The target is a bacterial helix-turn-helix protein, or one domain of it: MRASATQEETFAKRISQALARARLDADMTQGQVSEALGVNTETISRFERGHTAPPLFRLFELAEVYSVPPETLIAGGEGRSLDPARDVTALNVSR

The starting binder is a 73-residue minibinder with three helices: MREELRRALRRFMERLRRADEKISYEELFELFREIVRIIFEELGIEDEEEIREVAQEEAESFEEYRRRRRARQ

In silico complex, binder last:
Amino acid sequence: MRASATQEETFAKRISQALARARLDADMTQGQVSEALGVNTETISRFERGHTAPPLFRLFELAEVYSVPPETLIAGGEGRSLDPARDVTALNVSR
Amino acid sequence: MREELRRALRRFMERLRRADEKISYEELFELFREIVRIIFEELGIEDEEEIREVAQEEAESFEEYRRRRRARQ
């Protein structure tokens, strides 16, 4: 079975949704997260768009920053959908 | 299962943070394979070949991160 690329895309999608949700719930901007990890803000944006799956060690660091159990990011990414209306409201407050 | 997963993930991260240049690649790969297997079981994925492939990618990413960290400075 040749599923590595397909499995990575599915894994990245699950994680991207969970990451964006966890960041918004923690009331943090992508910039604040990038400063906490010492990476570029664009890196955080790519993780949240599902373009690049974060390495596991980054995922665990993000769980610490967001104060969530790491399994929530890995296993529970489909628990809640992202809501654009909430995202707009969070942007207003975070700025 | 969630509590066991959380404990395993925390232990893995503590080992990884302490395992700088002294951990062999083989030992690093086994650490990643173990944690990837646990995560995949939680997700309902039981493909051992996929577990090995992902663990290899994760181990290589960590090695590159360590090398870049030393060189970038």

The target's site is mostly helical, with nonpolar residues (F11, P55, L56, F57, F60, P70, I74) alongside charged ones such as R2, E8, R58, E61 and E71.

All structures and outcomes here come from predictions of the interface, untested by experiment. Each mutant is made from and compared with the template, the best design so far.

## Mutant 1

Problem: The starting binder has no reliable pose, so its contacts are unknown. Do I to T at position 35 and E to I at position 58 make a better binder?

Solution: No, a poorer one is predicted. This mutant also lacks a reliable pose, so contacts cannot explain why.

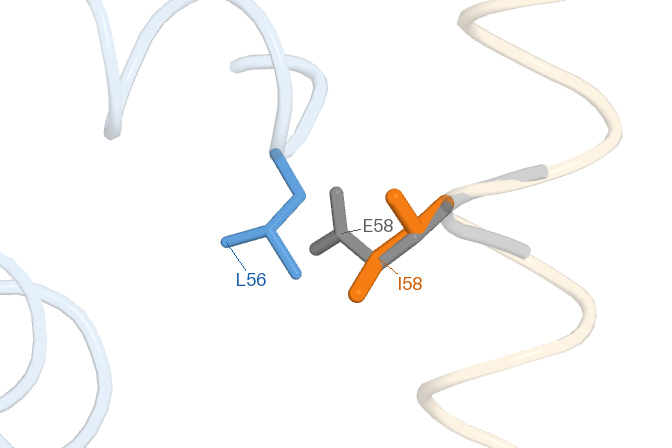
E to I at position 58 near target L56, with the old side chain gray, the new orange and target residues blue. These views use one predicted model apiece and draw its polar contacts as dashes; the text follows the consensus of the predictions, so the two can differ.

## Mutant 2

Problem: Can L to Y at position 5 (helix 1) with Y to D at position 65 (helix 3) out-bind the template?

Solution: No, the prediction is a tie. Placement remains uncertain, and neither mutation is kept.

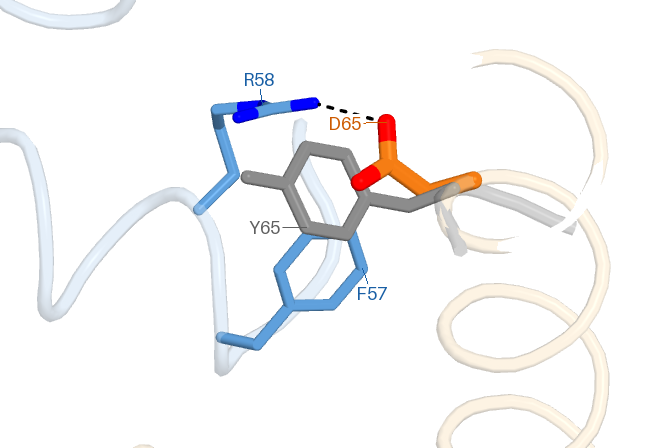
Y to D at position 65, with target F57 and R58.

## Mutant 3

Problem: Helix 1 takes L to H at position 5, L to D at position 9 and M to K at position 13. What happens to affinity?

Solution: Predicted affinity falls. No dependable contacts emerge, but losing three nonpolar side chains may spoil a packing surface.

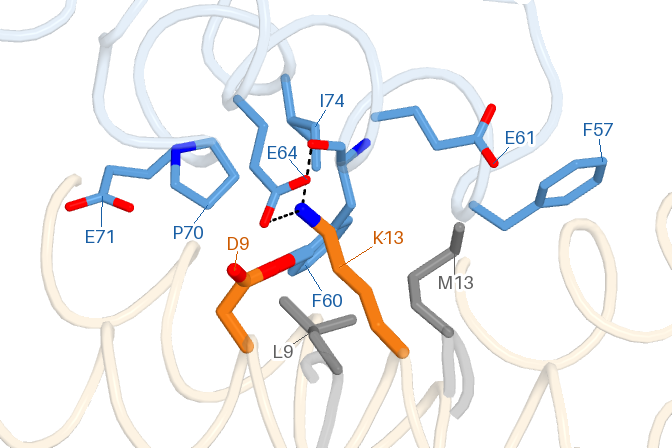
L to D at position 9 and M to K at position 13, with target F60, P70 and E71.

## Mutant 4

Problem: Good or bad for binding: L to I at position 5 with I to T at position 35?

Solution: Bad, as modelled, again without a trustworthy pose. Both mutants carrying T35 lose, hinting that this helix 2 position prefers a nonpolar residue.

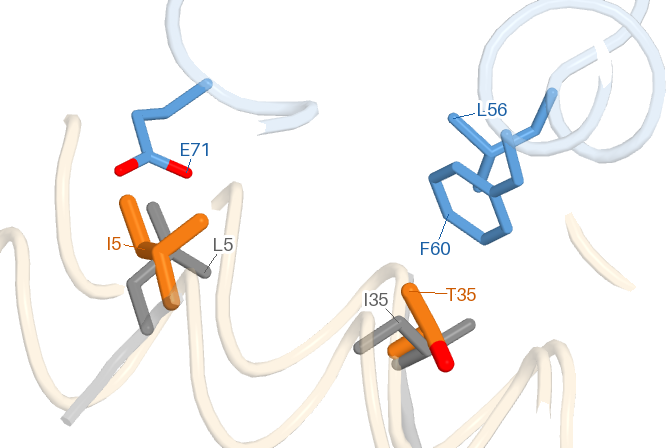
I to T at position 35 and L to I at position 5, with target L56, F60 and E71.

## Mutant 5

Problem: The loops take A to G at position 19 and I to E at position 45, and helix 3 takes E to S at position 57. Which way, if any, does binding move?

Solution: Predicted binding stays about level, with no contacts to interpret. The template stands.

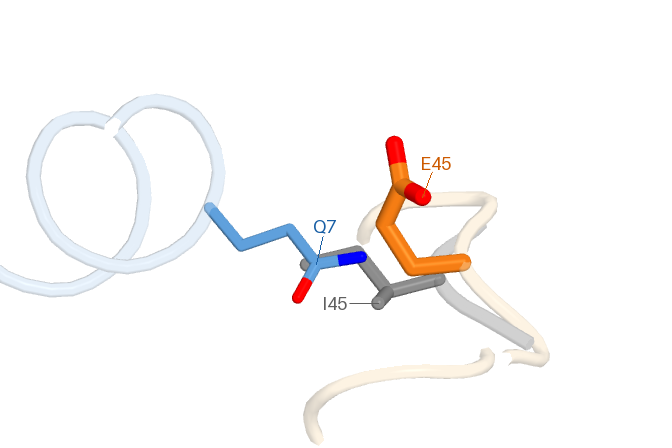
I to E at position 45, with target Q7.

## Mutant 6

Problem: Would you expect L to R at position 9, D to Y at position 47 and E to M at position 58 to destabilise the complex?

Solution: Yes, it is predicted to be less stable. The pose is unresolved, though a charge at position 9 again accompanies a loss.

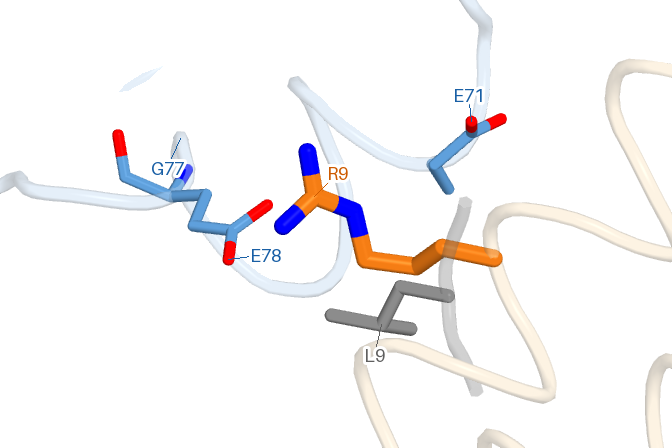
L to R at position 9, with target E71 and E78.

## Mutant 7

Problem: Is the binder better with L to Y at position 9, M to N at position 13 and E to L at position 50?

Solution: No, it is predicted to be on par with the template, which stays. Neither docks convincingly.

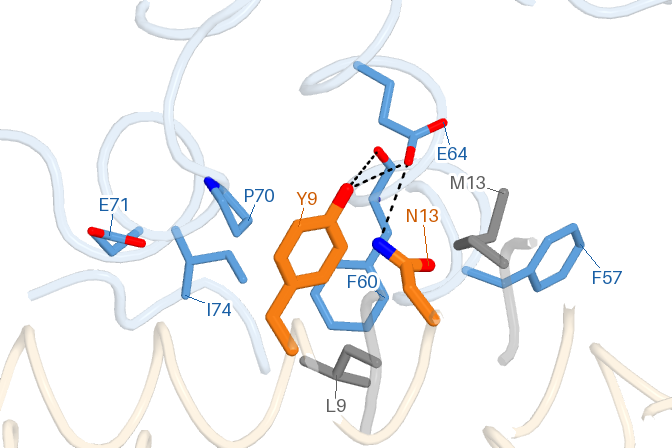
L to Y at position 9 and M to N at position 13, with target F60, P70 and I74.

## Mutant 8

Problem: Can R to K at position 17 with E to D at position 50 out-bind the template?

Solution: No, they roughly tie in prediction, perhaps because both mutations preserve charge. Neither is kept.

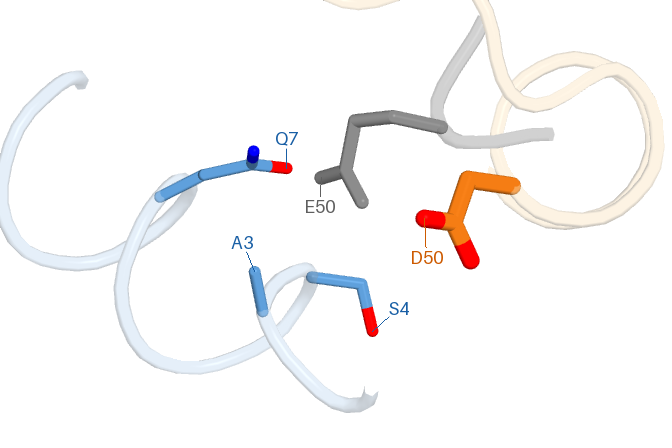
E to D at position 50, with target S4 and Q7.

## Mutant 9

Problem: What do L to I at position 9 (helix 1) and F to Y at position 40 (helix 2) do to affinity?

Solution: They raise predicted affinity, and this mutant becomes the template. A credible pose appears, with binder I9 against target F60, P70, E71 and I74, while Y40 makes no lasting contact. Branched isoleucine plausibly fits this largely nonpolar patch, though neither mutation is tested alone.

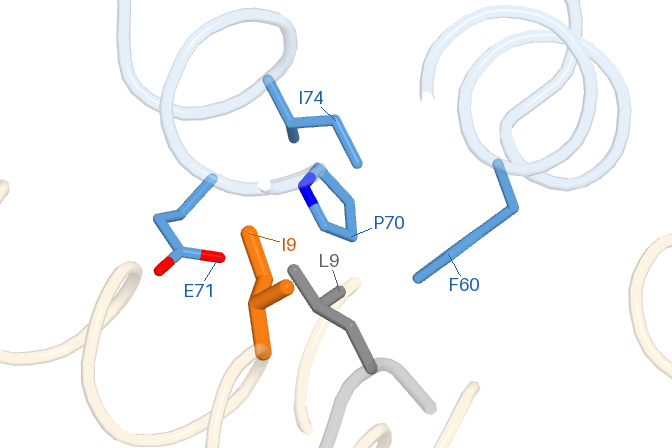
L to I at position 9, with target F60, P70, E71 and I74.

## Mutant 10

Problem: Take M to L at position 13 and Y to H at position 65. Binder M13 touches target F60 and P70, while Y65 rests on target E61 and hydrogen-bonds to E64. Good or bad?

Solution: Bad for predicted binding. The pose shifts: L13 touches only target F60, H65 meets F57, and binder L5 leaves target I74. Losing tyrosine's reach and hydrogen bond may contribute.

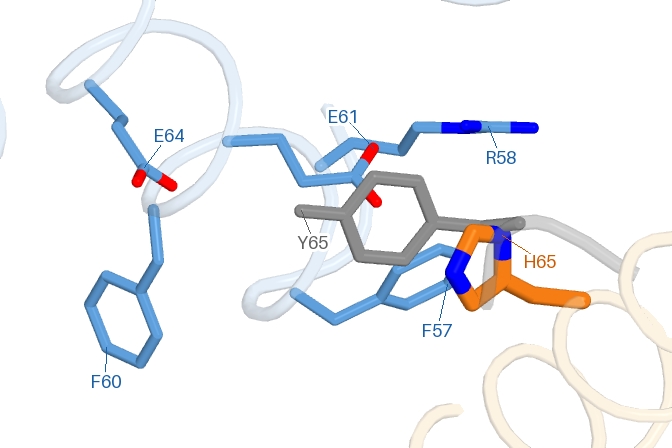
Y to H at position 65, with target F57, E61 and E64.

## Mutant 11

Problem: M to L at position 13 now accompanies E to R at position 50. Binder M13 touches target F60 and P70, while E50, in helix 3, has no steady partner. Which way, if any, does binding move?

Solution: Sharply upward in prediction, giving a new template. L13 keeps target F60, and R50 forms a salt bridge with target E8, despite lying against the target's positive R2. Binder Y40 now touches and hydrogen-bonds to E8, and binder R2 reaches target E71, although I9 loses target I74. The charge reversal probably helps anchor the binder at E8, but its effect is not isolated.

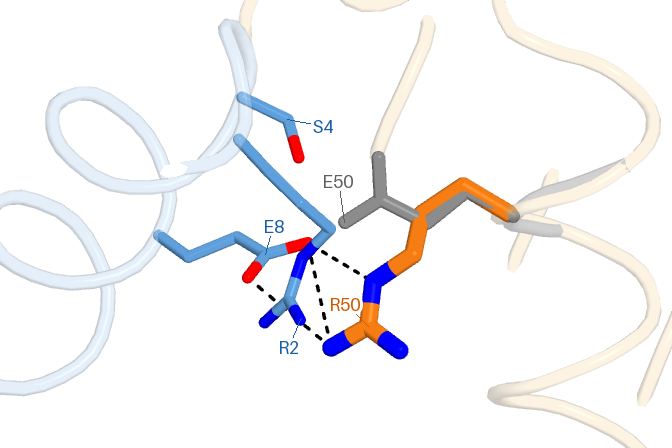
E to R at position 50, with target R2, S4 and E8.

## Mutant 12

Problem: Consider L to Y at position 5, L to F at position 13 and E to L at position 58. Binder L5 touches target E71 and I74, L13 touches F60, and E58 lies against P55 and L56, hydrogen-bonding to the latter's backbone. Is the complex destabilised?

Solution: Yes, severely, in the prediction, and no reliable pose survives. The larger rings may crowd the interface, and leucine's side chain cannot supply that hydrogen bond.

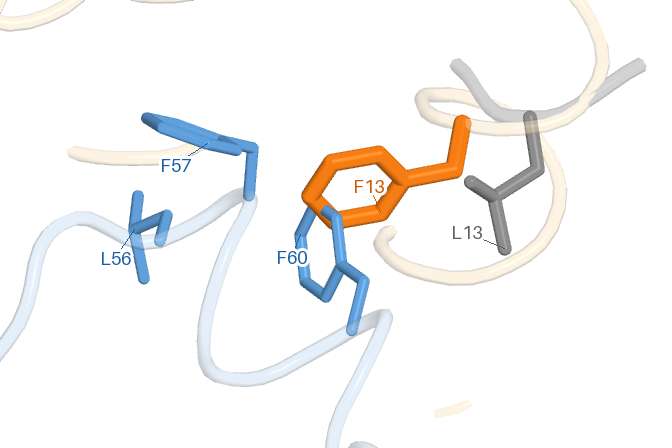
L to F at position 13, with target L56, F57 and F60.

## Mutant 13

Problem: The mutations are R to I at position 2, I to W at position 35 and I to T at position 45. Binder R2 touches target E71, I35 touches F60, and I45 touches S4 and Q7. Is this a better binder?

Solution: No, it is predicted to be far poorer, and its placement becomes uncertain. Tryptophan may be too bulky beside target F60, though any of the three could be responsible.

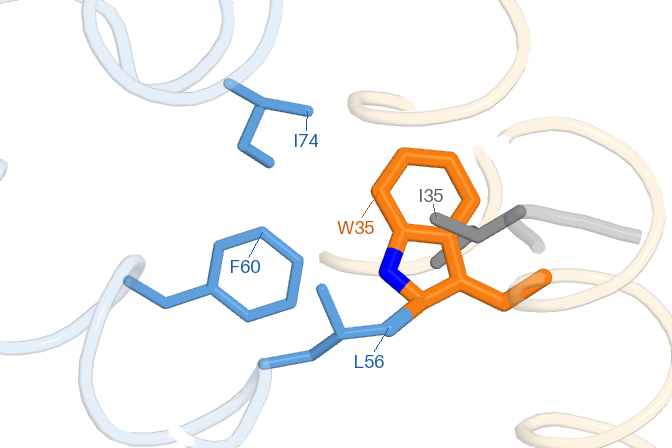
I to W at position 35, with target L56, F60 and I74.

## Mutant 14

Problem: Take R to Y at position 6, R to N at position 50 and F to W at position 62. Binder R6 touches target E71, R50 pairs with E8, and F62 touches F57. Can this mutant out-bind the template?

Solution: No, its predicted binding falls far short, with no dependable pose. Neutral asparagine cannot keep the salt bridge, and the new rings may fit badly.

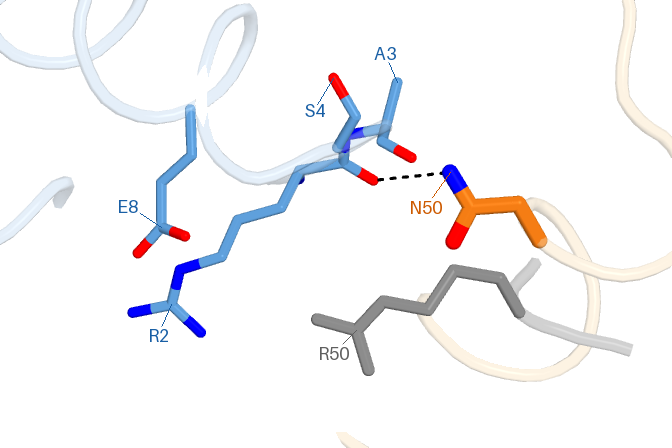
R to N at position 50, with target R2, S4 and E8.

## Mutant 15

Problem: Consider E to A at position 34, E to N at position 58 and Y to E at position 65. Binder E34 has no steady target partner, E58 touches target P55 and hydrogen-bonds to L56, and Y65 touches target F57 and R58 and hydrogen-bonds to E61. What happens to affinity?

Solution: Predicted affinity rises, and all three join the template. A34 makes no lasting contact, N58 keeps the hydrogen bond to target L56's backbone, and E65 still touches F57 while forming a salt bridge with target R58. Binder S61 gains target P55, and binder R69 pairs with target E61, though near the like-charged R58. Better charge matching along helix 3 is a plausible reason.

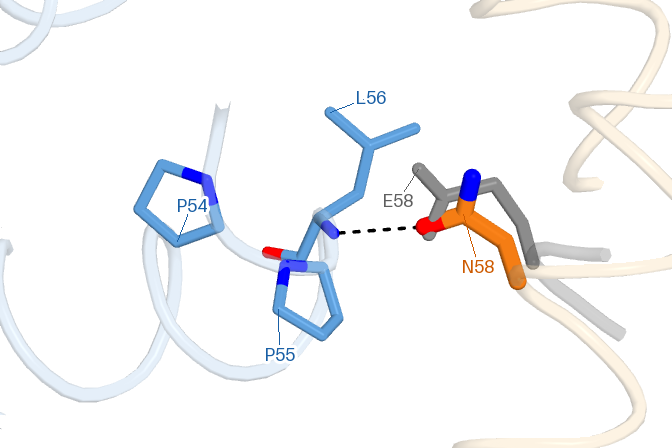
E to N at position 58, with target P54, P55 and L56.

## Mutant 16

Problem: Take S to P at position 24 and S to A at position 61. Binder S24, in a loop, has no regular target contact, while S61 touches target P55. Good or bad?

Solution: Bad for modelled binding. A61 still touches P55, target L56 trades binder F32 for I39, and binder G44 gains a backbone hydrogen bond to target Q7. These contacts do not clearly explain the loss.

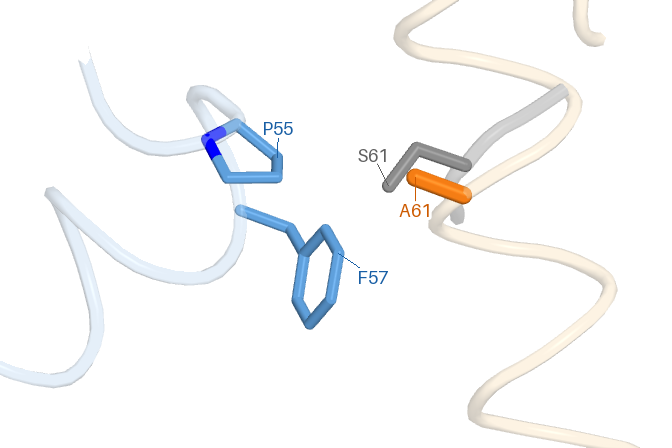
S to A at position 61, with target P55 and F57.

## Mutant 17

Problem: I to T at position 45 accompanies S to V at position 61. Binder I45 touches target S4 and Q7, and S61 touches P55. Which way, if any, does binding move?

Solution: Downward, as predicted. V61 touches target P55 and F57, but T45 loses both partners. The shorter loop side chain may be costly, and both replacements of S61 accompany losses, so serine may matter too.

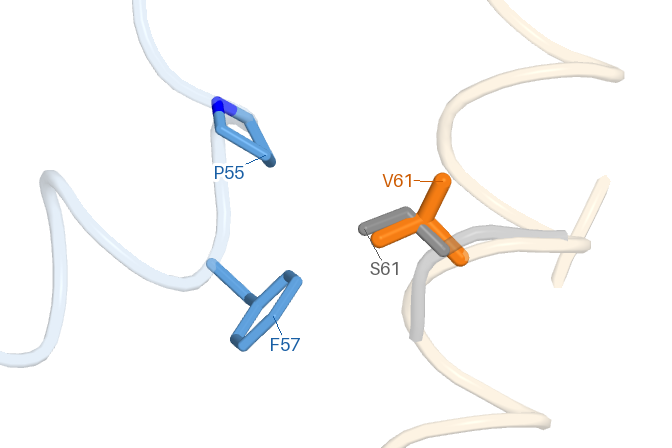
S to V at position 61, with target P55 and F57.

## What the target wants

The best design is mutant 15, which also carries the mutations of mutants 9 and 11. It has a confidently modelled interface and is predicted to bind far better than the start: MREELRRAIRRFLERLRRADEKISYEELFELFRAIVRIIYEELGIEDEERIREVAQENAESFEEERRRRRARQ

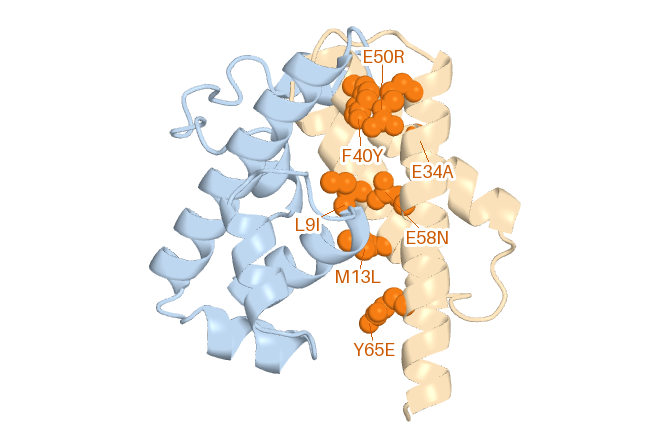
The final complex, with the target pale blue, the binder pale orange and side chains that differ from the start as orange spheres.

The predictions favor a nonpolar core, with binder I9, F12, L13 and I35 around target F60. Binder L5, F32, I39, L43 and F62 extend it across target I74, L56, F11 and F57, while the binder's loop residue I45 covers target S4 and Q7.

Around that core they favor matched polar groups: a positive residue at 50 and a hydrogen-bonding tyrosine at 40 for target E8, asparagine at 58 for the L56 backbone, and serine at 61 beside P55. Binder E65, R69 and R2 supply opposite charges for target R58, E61 and E78, respectively.

Because the mutations come in groups, the warnings are inferences. The predictions disfavor charge at binder position 9, larger rings at 13, 35 or 62, threonine at 35 or 45, nonpolar residues at 58, and giving up the salt bridge at 50.